Nanobody substitutions against an ANTAR domain-containing protein

One arginine stands out on this helical site of an ANTAR domain-containing protein from Acuticoccus: all three binding loops of the starting nanobody reach it. All structures here are modelled, and every effect on binding is judged by a computed score for the interface, not by experiment.

Target: MADAGPGRAALDRLTGPLENVAALLCFVAGDGWDEARADVIVRLHQVGNRRDVADAIRTAERTVRAEIDAATAIDHLADKLRRRLDGAERACITDMVSKVAYAGSNSSTRASRAVARLLKG

Starting nanobody: QVQLVESGGGLVQAGGSLRLSCAASGRYFSYLNVAWFRQAPGKEREFVAAVEDDDDTHYADSVKGRFTISRDNAKNTVFLQMNSLKPEDTAVYYCAATLLDLDSFSEEEFDYWGQGTQVTVSS

This is the structural model for those sequences.
């Protein structure tokens, strides 16, 4: 039987939009996450209450540690957000993704990948 | 990044008072939840007091009524006023902070830590 593996199962447990946004930003930032983390948290407080943001960030950090392939995770999370959010919400998330693009060594490539998925069709 | 620097520790006689300061550098002080922890020799680090970004305060039972935590956003500083000190209050006191809402007062909730300041209460 084909199994999605432990990494895909971790992604599937991310049910709320805020959790999915936090995870996406964490994967995009990659090795730059420690540098971007404070700015991301403060921006997420503008779109979610403090308890939900805390839960989302802690869950995202656990998810990234589960050794999930970053490109696979980014595709999954961005597609999920595109399908669930309207154009204004997707533009807001695209802006957040763009702002972490400078954080780490692969962040620019990962950000481009995420944005392409968020803005698809 | 947030950096924390404690000051105000020292030697004091039982029954005395001491005021600790935790100066925060960097952006976002008004978003921080800040706590004091302490660690006596041979013991685990324990929660002492916290002040949240909305100024709500919390205290360990062992210090209620004797210690007061407060924040001054203009100075980017959190204070711990310690009154009626006892020899069992002797410890290294650590300032800790997080930008995230708190689920508990365990050490794991806090992302940024100071180096600690020694408080010694002689009998």
């Amino acid at each position: 039987m084909a199994d999605a593996g432990p990494g895909r199962a971790a992604l599937d447990r991310l049910t709320g939009p805020l959790e999915n946004v936090a995870a996406l930003l964490c994967f995009v930032a990659g090795d730059g996450w420690d540098e971007a983390r404070a700015d991301v948290i403060v921006r997420l407080h503008q779109v979610g209450n403090r308890r939900d943001v805390a839960d989302a960030i802690r869950t995202a950090e656990r998810t990234v540690r589960a050794e999930i392939d970053a490109a696979t995770a980014i595709d999954h999370l961005a597609d999920k957000l595109r399908r669930r959010l309207d154009g204004a919400e997707r533009a807001c998330i695209t802006d957040m993704v763009s702002k972490v693009a400078y954080a780490g060594s692969n962040s620019s490539t990962r950000a481009s990948r995420a944005v392409a998925r968020l803005l698809k069709g | 990044q947030v950096q924390l620097v404690e000051s105000g520790g020292g030697l004091v006689q039982a029954g005395g008072s001491l005021r600790l300061s935790c100066a925060a550098s960097g952006r976002y002080f008004s978003y921080l939840n800040v706590a004091w922890f302490r660690q006596a020799p041979g013991k685990e680090r324990e929660f002492v007091a916290a002040v949240e970004d909305d100024d709500d305060t919390h205290y360990a039972d062992s210090v209620k009524g004797r210690f007061t935590i407060s924040r001054d956003n203009a100075k980017n500083t959190v204070f711990l006023q310690m009154n009626s000190l006892k020899p069992e209050d002797t410890a290294v006191y650590y300032c800790a902070a997080t930008l995230l809402d708190l689920d508990s007062f365990s050490e794991e909730e806090f992302d940024y830590w100071g180096q600690g300041t020694q408080v010694t209460v002689s009998s």

Numbering is sequential along each chain rather than by an antibody scheme, and all substitutions are in the binder. The arginine is the target's Arg50, which with Arg37, Arg51 and Arg58 surrounds a nonpolar stretch of Ala38, Ile41, Val42, Ala54 and Ile57.

1. Tyr31Gly, Asp53Gly, Leu100Ile and Asp111Glu together are far inferior by the score to the starting design. No reliable pose emerges. The glycines remove the side chains that meet target Val42 and form a salt bridge with Arg50, a plausible cost, though no single substitution can be blamed.

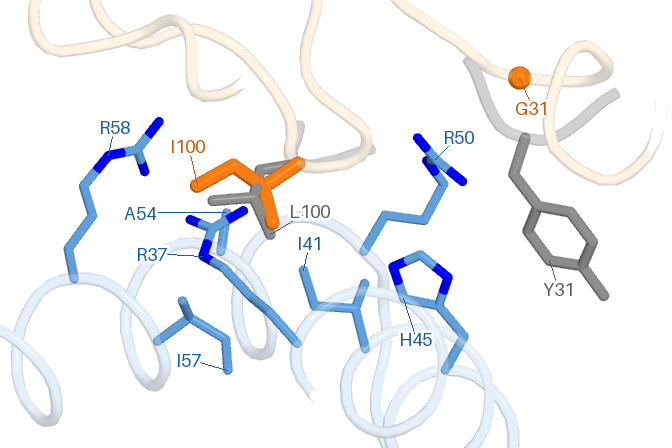
Leu100Ile and Tyr31Gly near target Ile41, His45 and Arg50, with old side chains gray, new ones orange and target residues blue. Only one of the repeated predictions is pictured each time, with dashes for its possible hydrogen bonds; the discussion ignores those that don't recur across predictions.

2. Leu99Phe, in CDR3, is predicted to destabilize the complex. The leucine rests against target Ala38 and Ile41, and its backbone hydrogen-bonds to Arg50. Phenylalanine is still nonpolar but may fit differently here; the model cannot place this candidate with confidence, so the cause stays open.

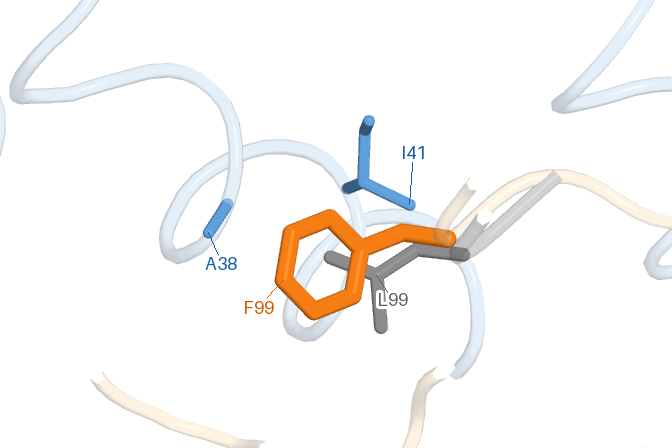
Leu99Phe beside target Ala38 and Ile41.

3. Leu100Ile alone leaves the score essentially level and is not kept. Isoleucine retains the contacts with target Ile41, Ala54 and Arg58 but loses Ile57, while binder Tyr31 gains target His45. By itself, then, this substitution does not account for the first candidate's result.

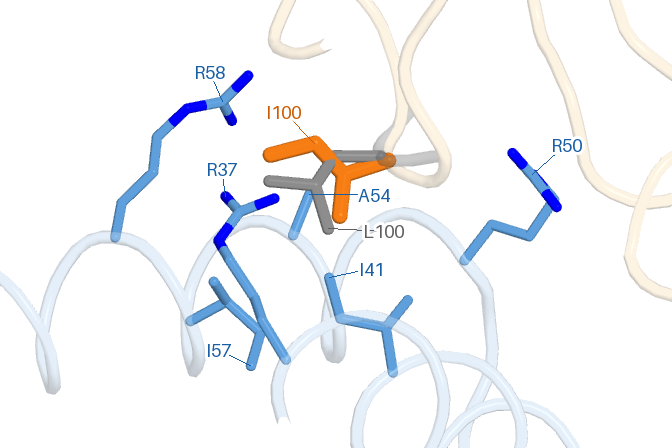
Leu100Ile among target Ile41, Ala54, Ile57 and Arg58.

4. With Leu99Asn, the candidate is far inferior by the score. Its pose is uncertain, but a polar amide is probably a poor replacement for the leucine covering target Ala38 and Ile41, whose side chains offer no hydrogen-bond partners.

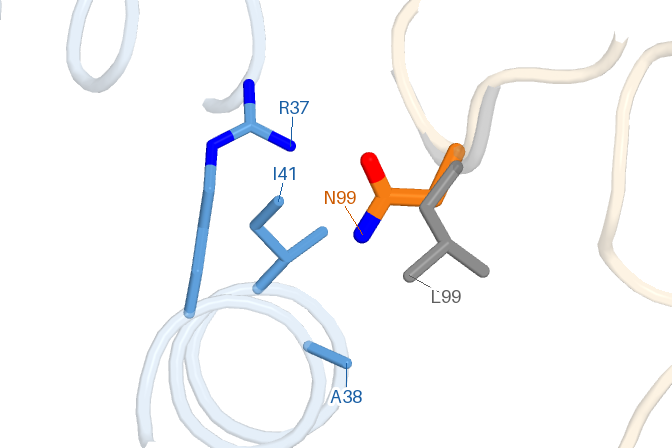
Leu99Asn laid onto the earlier design's pose, near target Ala38 and Ile41.

5. Asp101Gln makes little difference to the score and is set aside. Like aspartate, glutamine lies along target Arg50 and Arg51 and keeps a backbone hydrogen bond to Arg58. It adds a hydrogen bond to the Arg51 backbone, while binder Leu99 loses its bond to Arg50. A negative charge seems dispensable at this CDR3 position.

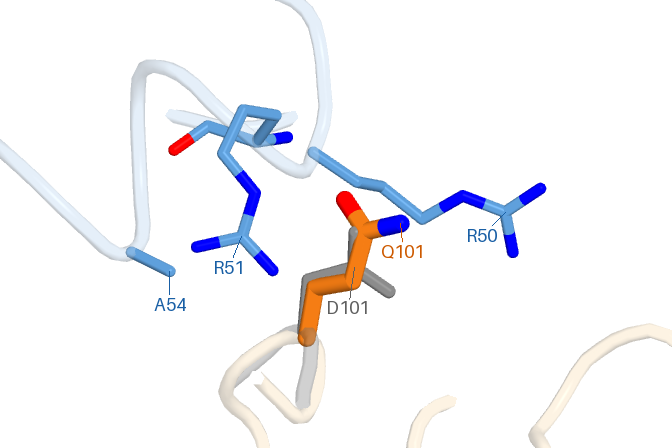
Asp101Gln next to target Arg50, Arg51 and Ala54.

6. Combining Arg27Lys, Tyr28Met, Asp101Glu and Asp103Glu is predicted to destabilize the complex greatly. No dependable pose results. In CDR1, Arg27 forms a salt bridge with target Asp39, while Tyr28 hydrogen-bonds to it and covers Ala38 and Val42. Methionine cannot replace that hydroxyl, but the lengthened CDR3 acids could also contribute.

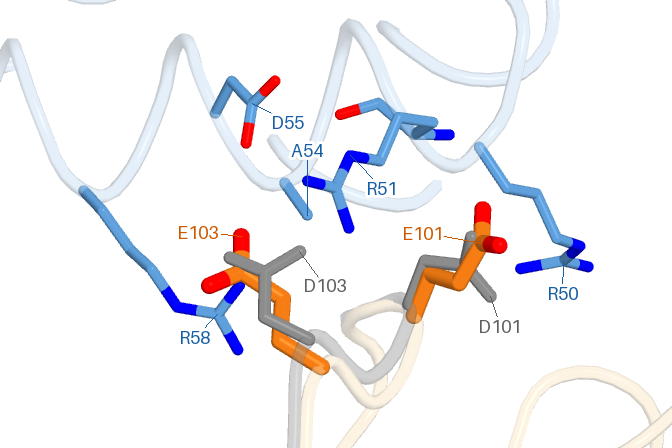
Asp101Glu and Asp103Glu near target Arg50, Arg51, Asp55 and Arg58.

7. Tyr28Leu, Leu100Lys, Asp103Arg and Tyr112Lys give a candidate far inferior by the score. The model finds no convincing arrangement. Three new positive charges approach an arginine-rich surface, one replacing a nonpolar contact and another the acid paired with target Arg58. Repulsion is a likely factor, as is losing Tyr28's hydrogen bond.

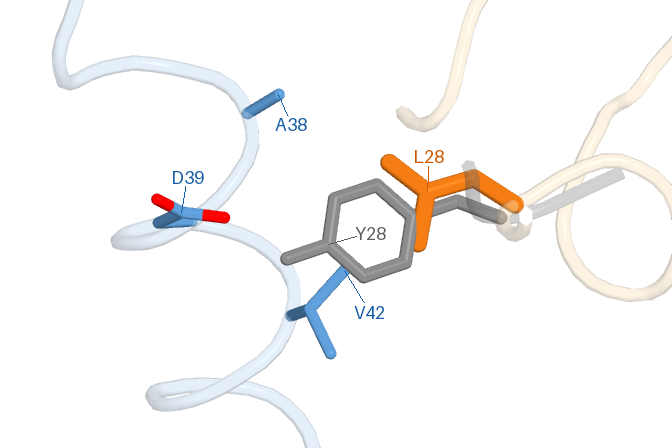
Tyr28Leu laid onto the earlier design's pose, beside target Ala38, Asp39 and Val42.

8. For Leu99Asp, the prediction is a large destabilization. The pose is again unresolved. Despite the site's arginines, this position faces target Ala38 and Ile41, where a carboxylate would presumably shed water with little in return, much as asparagine would.

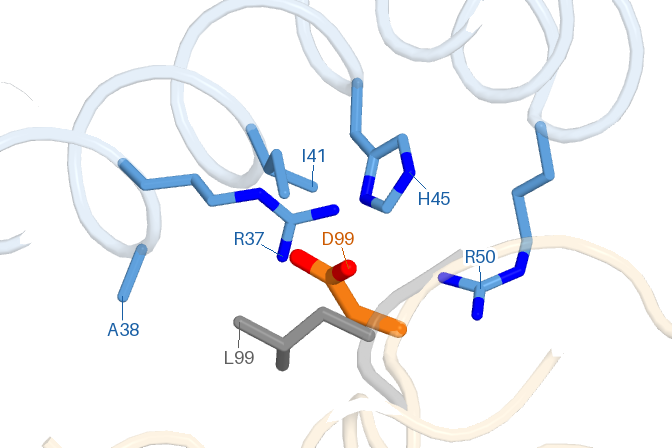
Leu99Asp laid onto the earlier design's pose, near target Arg37, Ala38 and Ile41.

9. Tyr31Lys, in CDR1, is superior by the score and becomes the best design so far. Lysine keeps the contact with target Val42, probably through its aliphatic stem, but the backbone hydrogen bonds from binder positions 31 and 99 to Arg50 both disappear. These contacts do not explain the gain.

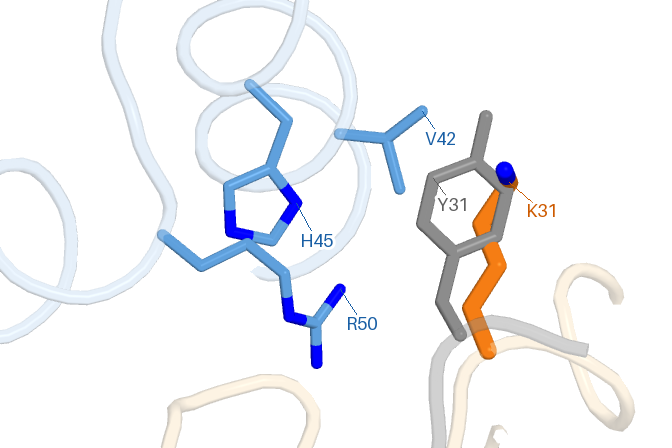
Tyr31Lys near target Val42, His45 and Arg50.

10. Asn33His, added to that design, is predicted to stabilize the complex and is carried forward. Asparagine only grazes target Arg50, whereas histidine hydrogen-bonds to it. An uncharged imidazole can accept a bond from arginine, and its slightly longer reach may be what helps.

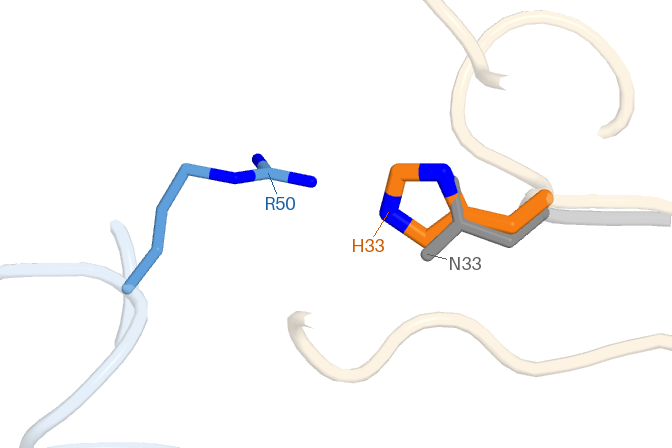
Asn33His beside target Arg50.

11. Leu100Val is far inferior by the score to the best design so far. No trustworthy pose remains. Leucine spans target Ile41, Ala54, Ile57 and Arg58. Since isoleucine, also branched near the backbone, is tolerated in the starting design, valine's missing carbon is the likelier problem.

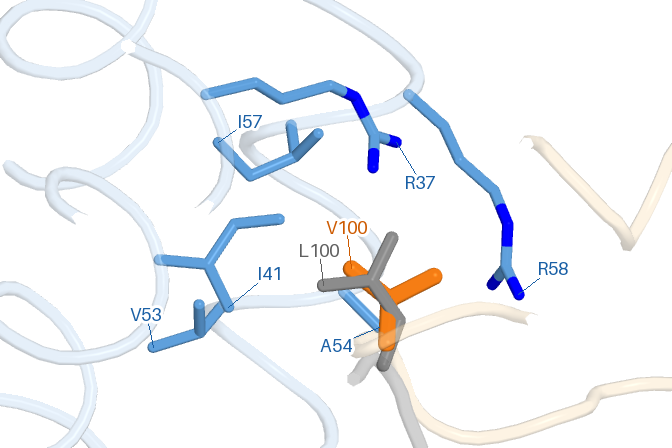
Leu100Val among target Ile41, Ala54, Ile57 and Arg58.

12. Together, Tyr28Val, Thr98Gln, Leu100Phe and Asp103Tyr are predicted to destabilize the complex severely. The model cannot settle on a pose. The candidate gives up Tyr28's hydrogen bond to target Asp39 and Asp103's salt bridge, now with Arg51, while enlarging position 100 and the peripheral position 98. Their effects cannot be separated.

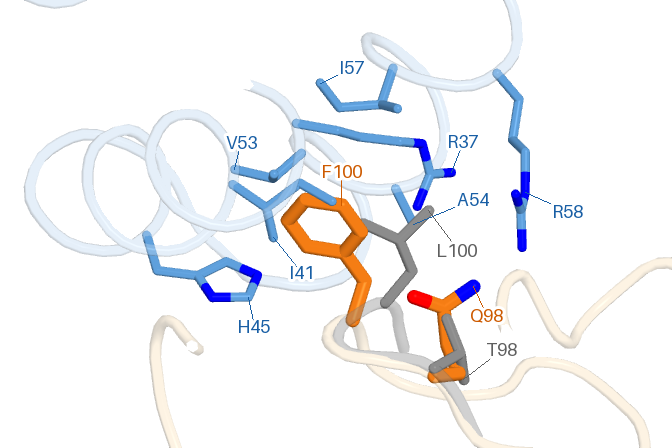
Leu100Phe and Thr98Gln laid onto the earlier design's pose, near target Ile41, Ala54, Ile57 and Arg58.

13. Leu99Tyr, Asp101Glu, Leu102Ile and Phe105Tyr, all in CDR3, are superior by the score, and all four join the best design so far. Tyr99 keeps the contacts with target Ala38 and Ile41. Glu101 lies along both Arg50 and Arg51, moving this position's salt bridge from Arg51 to Arg50, and binder Tyr112 gains a hydrogen bond to target Arg37. Ile102 just brushes Arg51, and position 105 still makes no lasting contact. The credit belongs to the group, but a ring can evidently fit at 99 in this setting, despite the phenylalanine result.

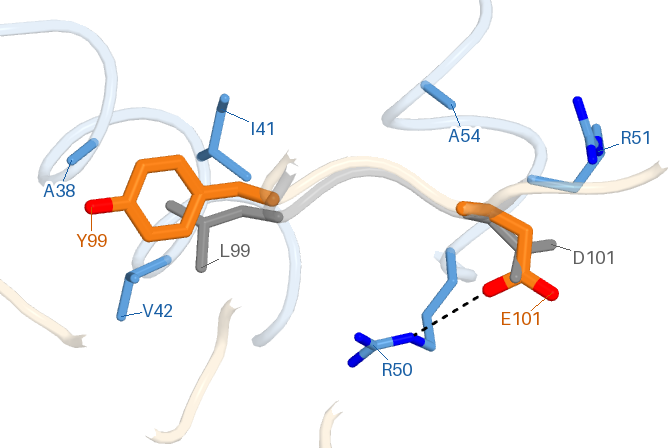
Asp101Glu and Leu99Tyr near target Ala38, Ile41, Arg50 and Arg51.

14. A candidate with Arg27Tyr, Lys31Trp, Leu100Phe and Asp111Gln is far inferior by the score. Its placement is unreliable. It removes the binder's charges from the salt bridges with target Asp39 and Arg37 and adds bulk against Val42 and Ile41, any of which could matter.

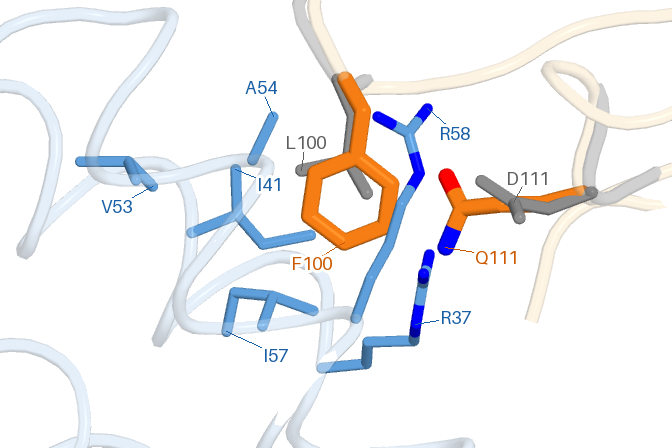
Leu100Phe and Asp111Gln laid onto the earlier design's pose, near target Arg37, Ile41 and Ile57.

15. Tyr28Trp, Leu100Phe, Glu101Asp and Tyr112Glu are predicted to destabilize the complex sharply. No clear pose is found. They remove the tyrosines that hydrogen-bond to target Asp39 and Arg37 and shorten the acid paired with Arg50. Every candidate carrying Phe100 fares badly, which suggests crowding, though it is never tested alone.

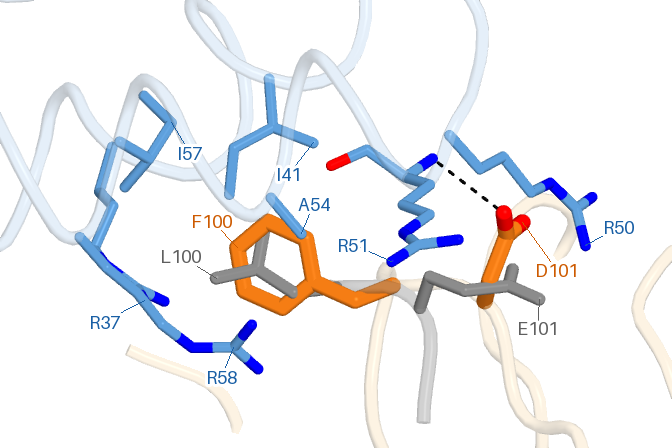
Leu100Phe and Glu101Asp near target Ile41, Arg50, Arg51 and Ile57.

16. Glu108Ser leaves the predicted stability about unchanged and is not adopted. Neither side chain makes a sustained contact with the target, which fits the indifference of this CDR3 position.

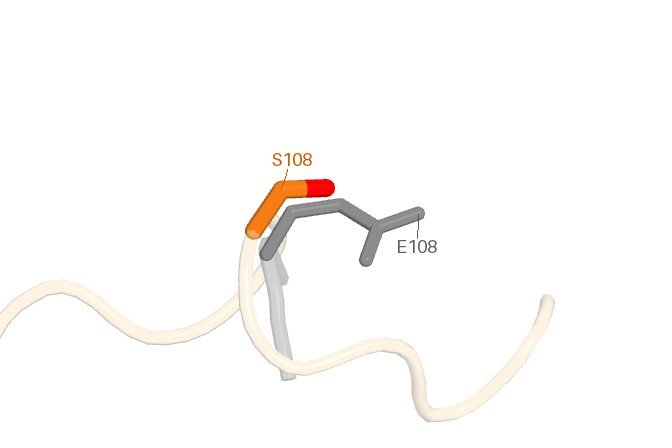
Glu108Ser, with no target residue close enough to be drawn.

The best design overall is candidate 13, carrying Tyr31Lys, Asn33His, Leu99Tyr, Asp101Glu, Leu102Ile and Phe105Tyr. It is far superior to the start by the score, and its interface is confidently modelled, although the His33 hydrogen bond is no longer among its main contacts.

Final nanobody: QVQLVESGGGLVQAGGSLRLSCAASGRYFSKLHVAWFRQAPGKEREFVAAVEDDDDTHYADSVKGRFTISRDNAKNTVFLQMNSLKPEDTAVYYCAATYLEIDSYSEEEFDYWGQGTQVTVSS

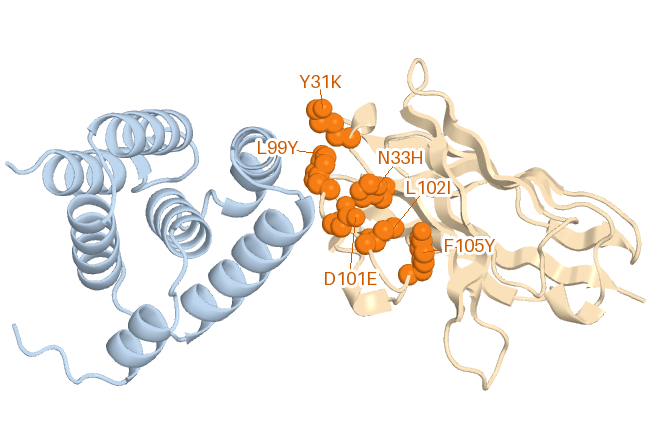
The whole final complex, target pale blue and binder pale orange, with side chains that differ from the start as orange spheres.

The predictions favor a nonpolar core with polar partners around it. Binder position 100 suits leucine, or isoleucine, against target Ile41, Ala54 and Arg58. Position 99 needs to cover Ala38 and Ile41, with leucine or, alongside the accompanying CDR3 substitutions, tyrosine. In CDR1, lysine at 31 and histidine at 33 are favored. Around the core, binder Arg27 and Tyr28 hold target Asp39, binder Asp53 and Glu101 pair with target Arg50, binder Asp111 and Tyr112 engage target Arg37, and binder Glu109 makes a backbone hydrogen bond to target Arg58; the case for keeping these rests mainly on modelled contacts and grouped substitutions. The predictions argue against asparagine, aspartate or phenylalanine at 99 and valine at 100, and more tentatively against a ring at 100, replacing Tyr28, or adding positive charge to CDR3.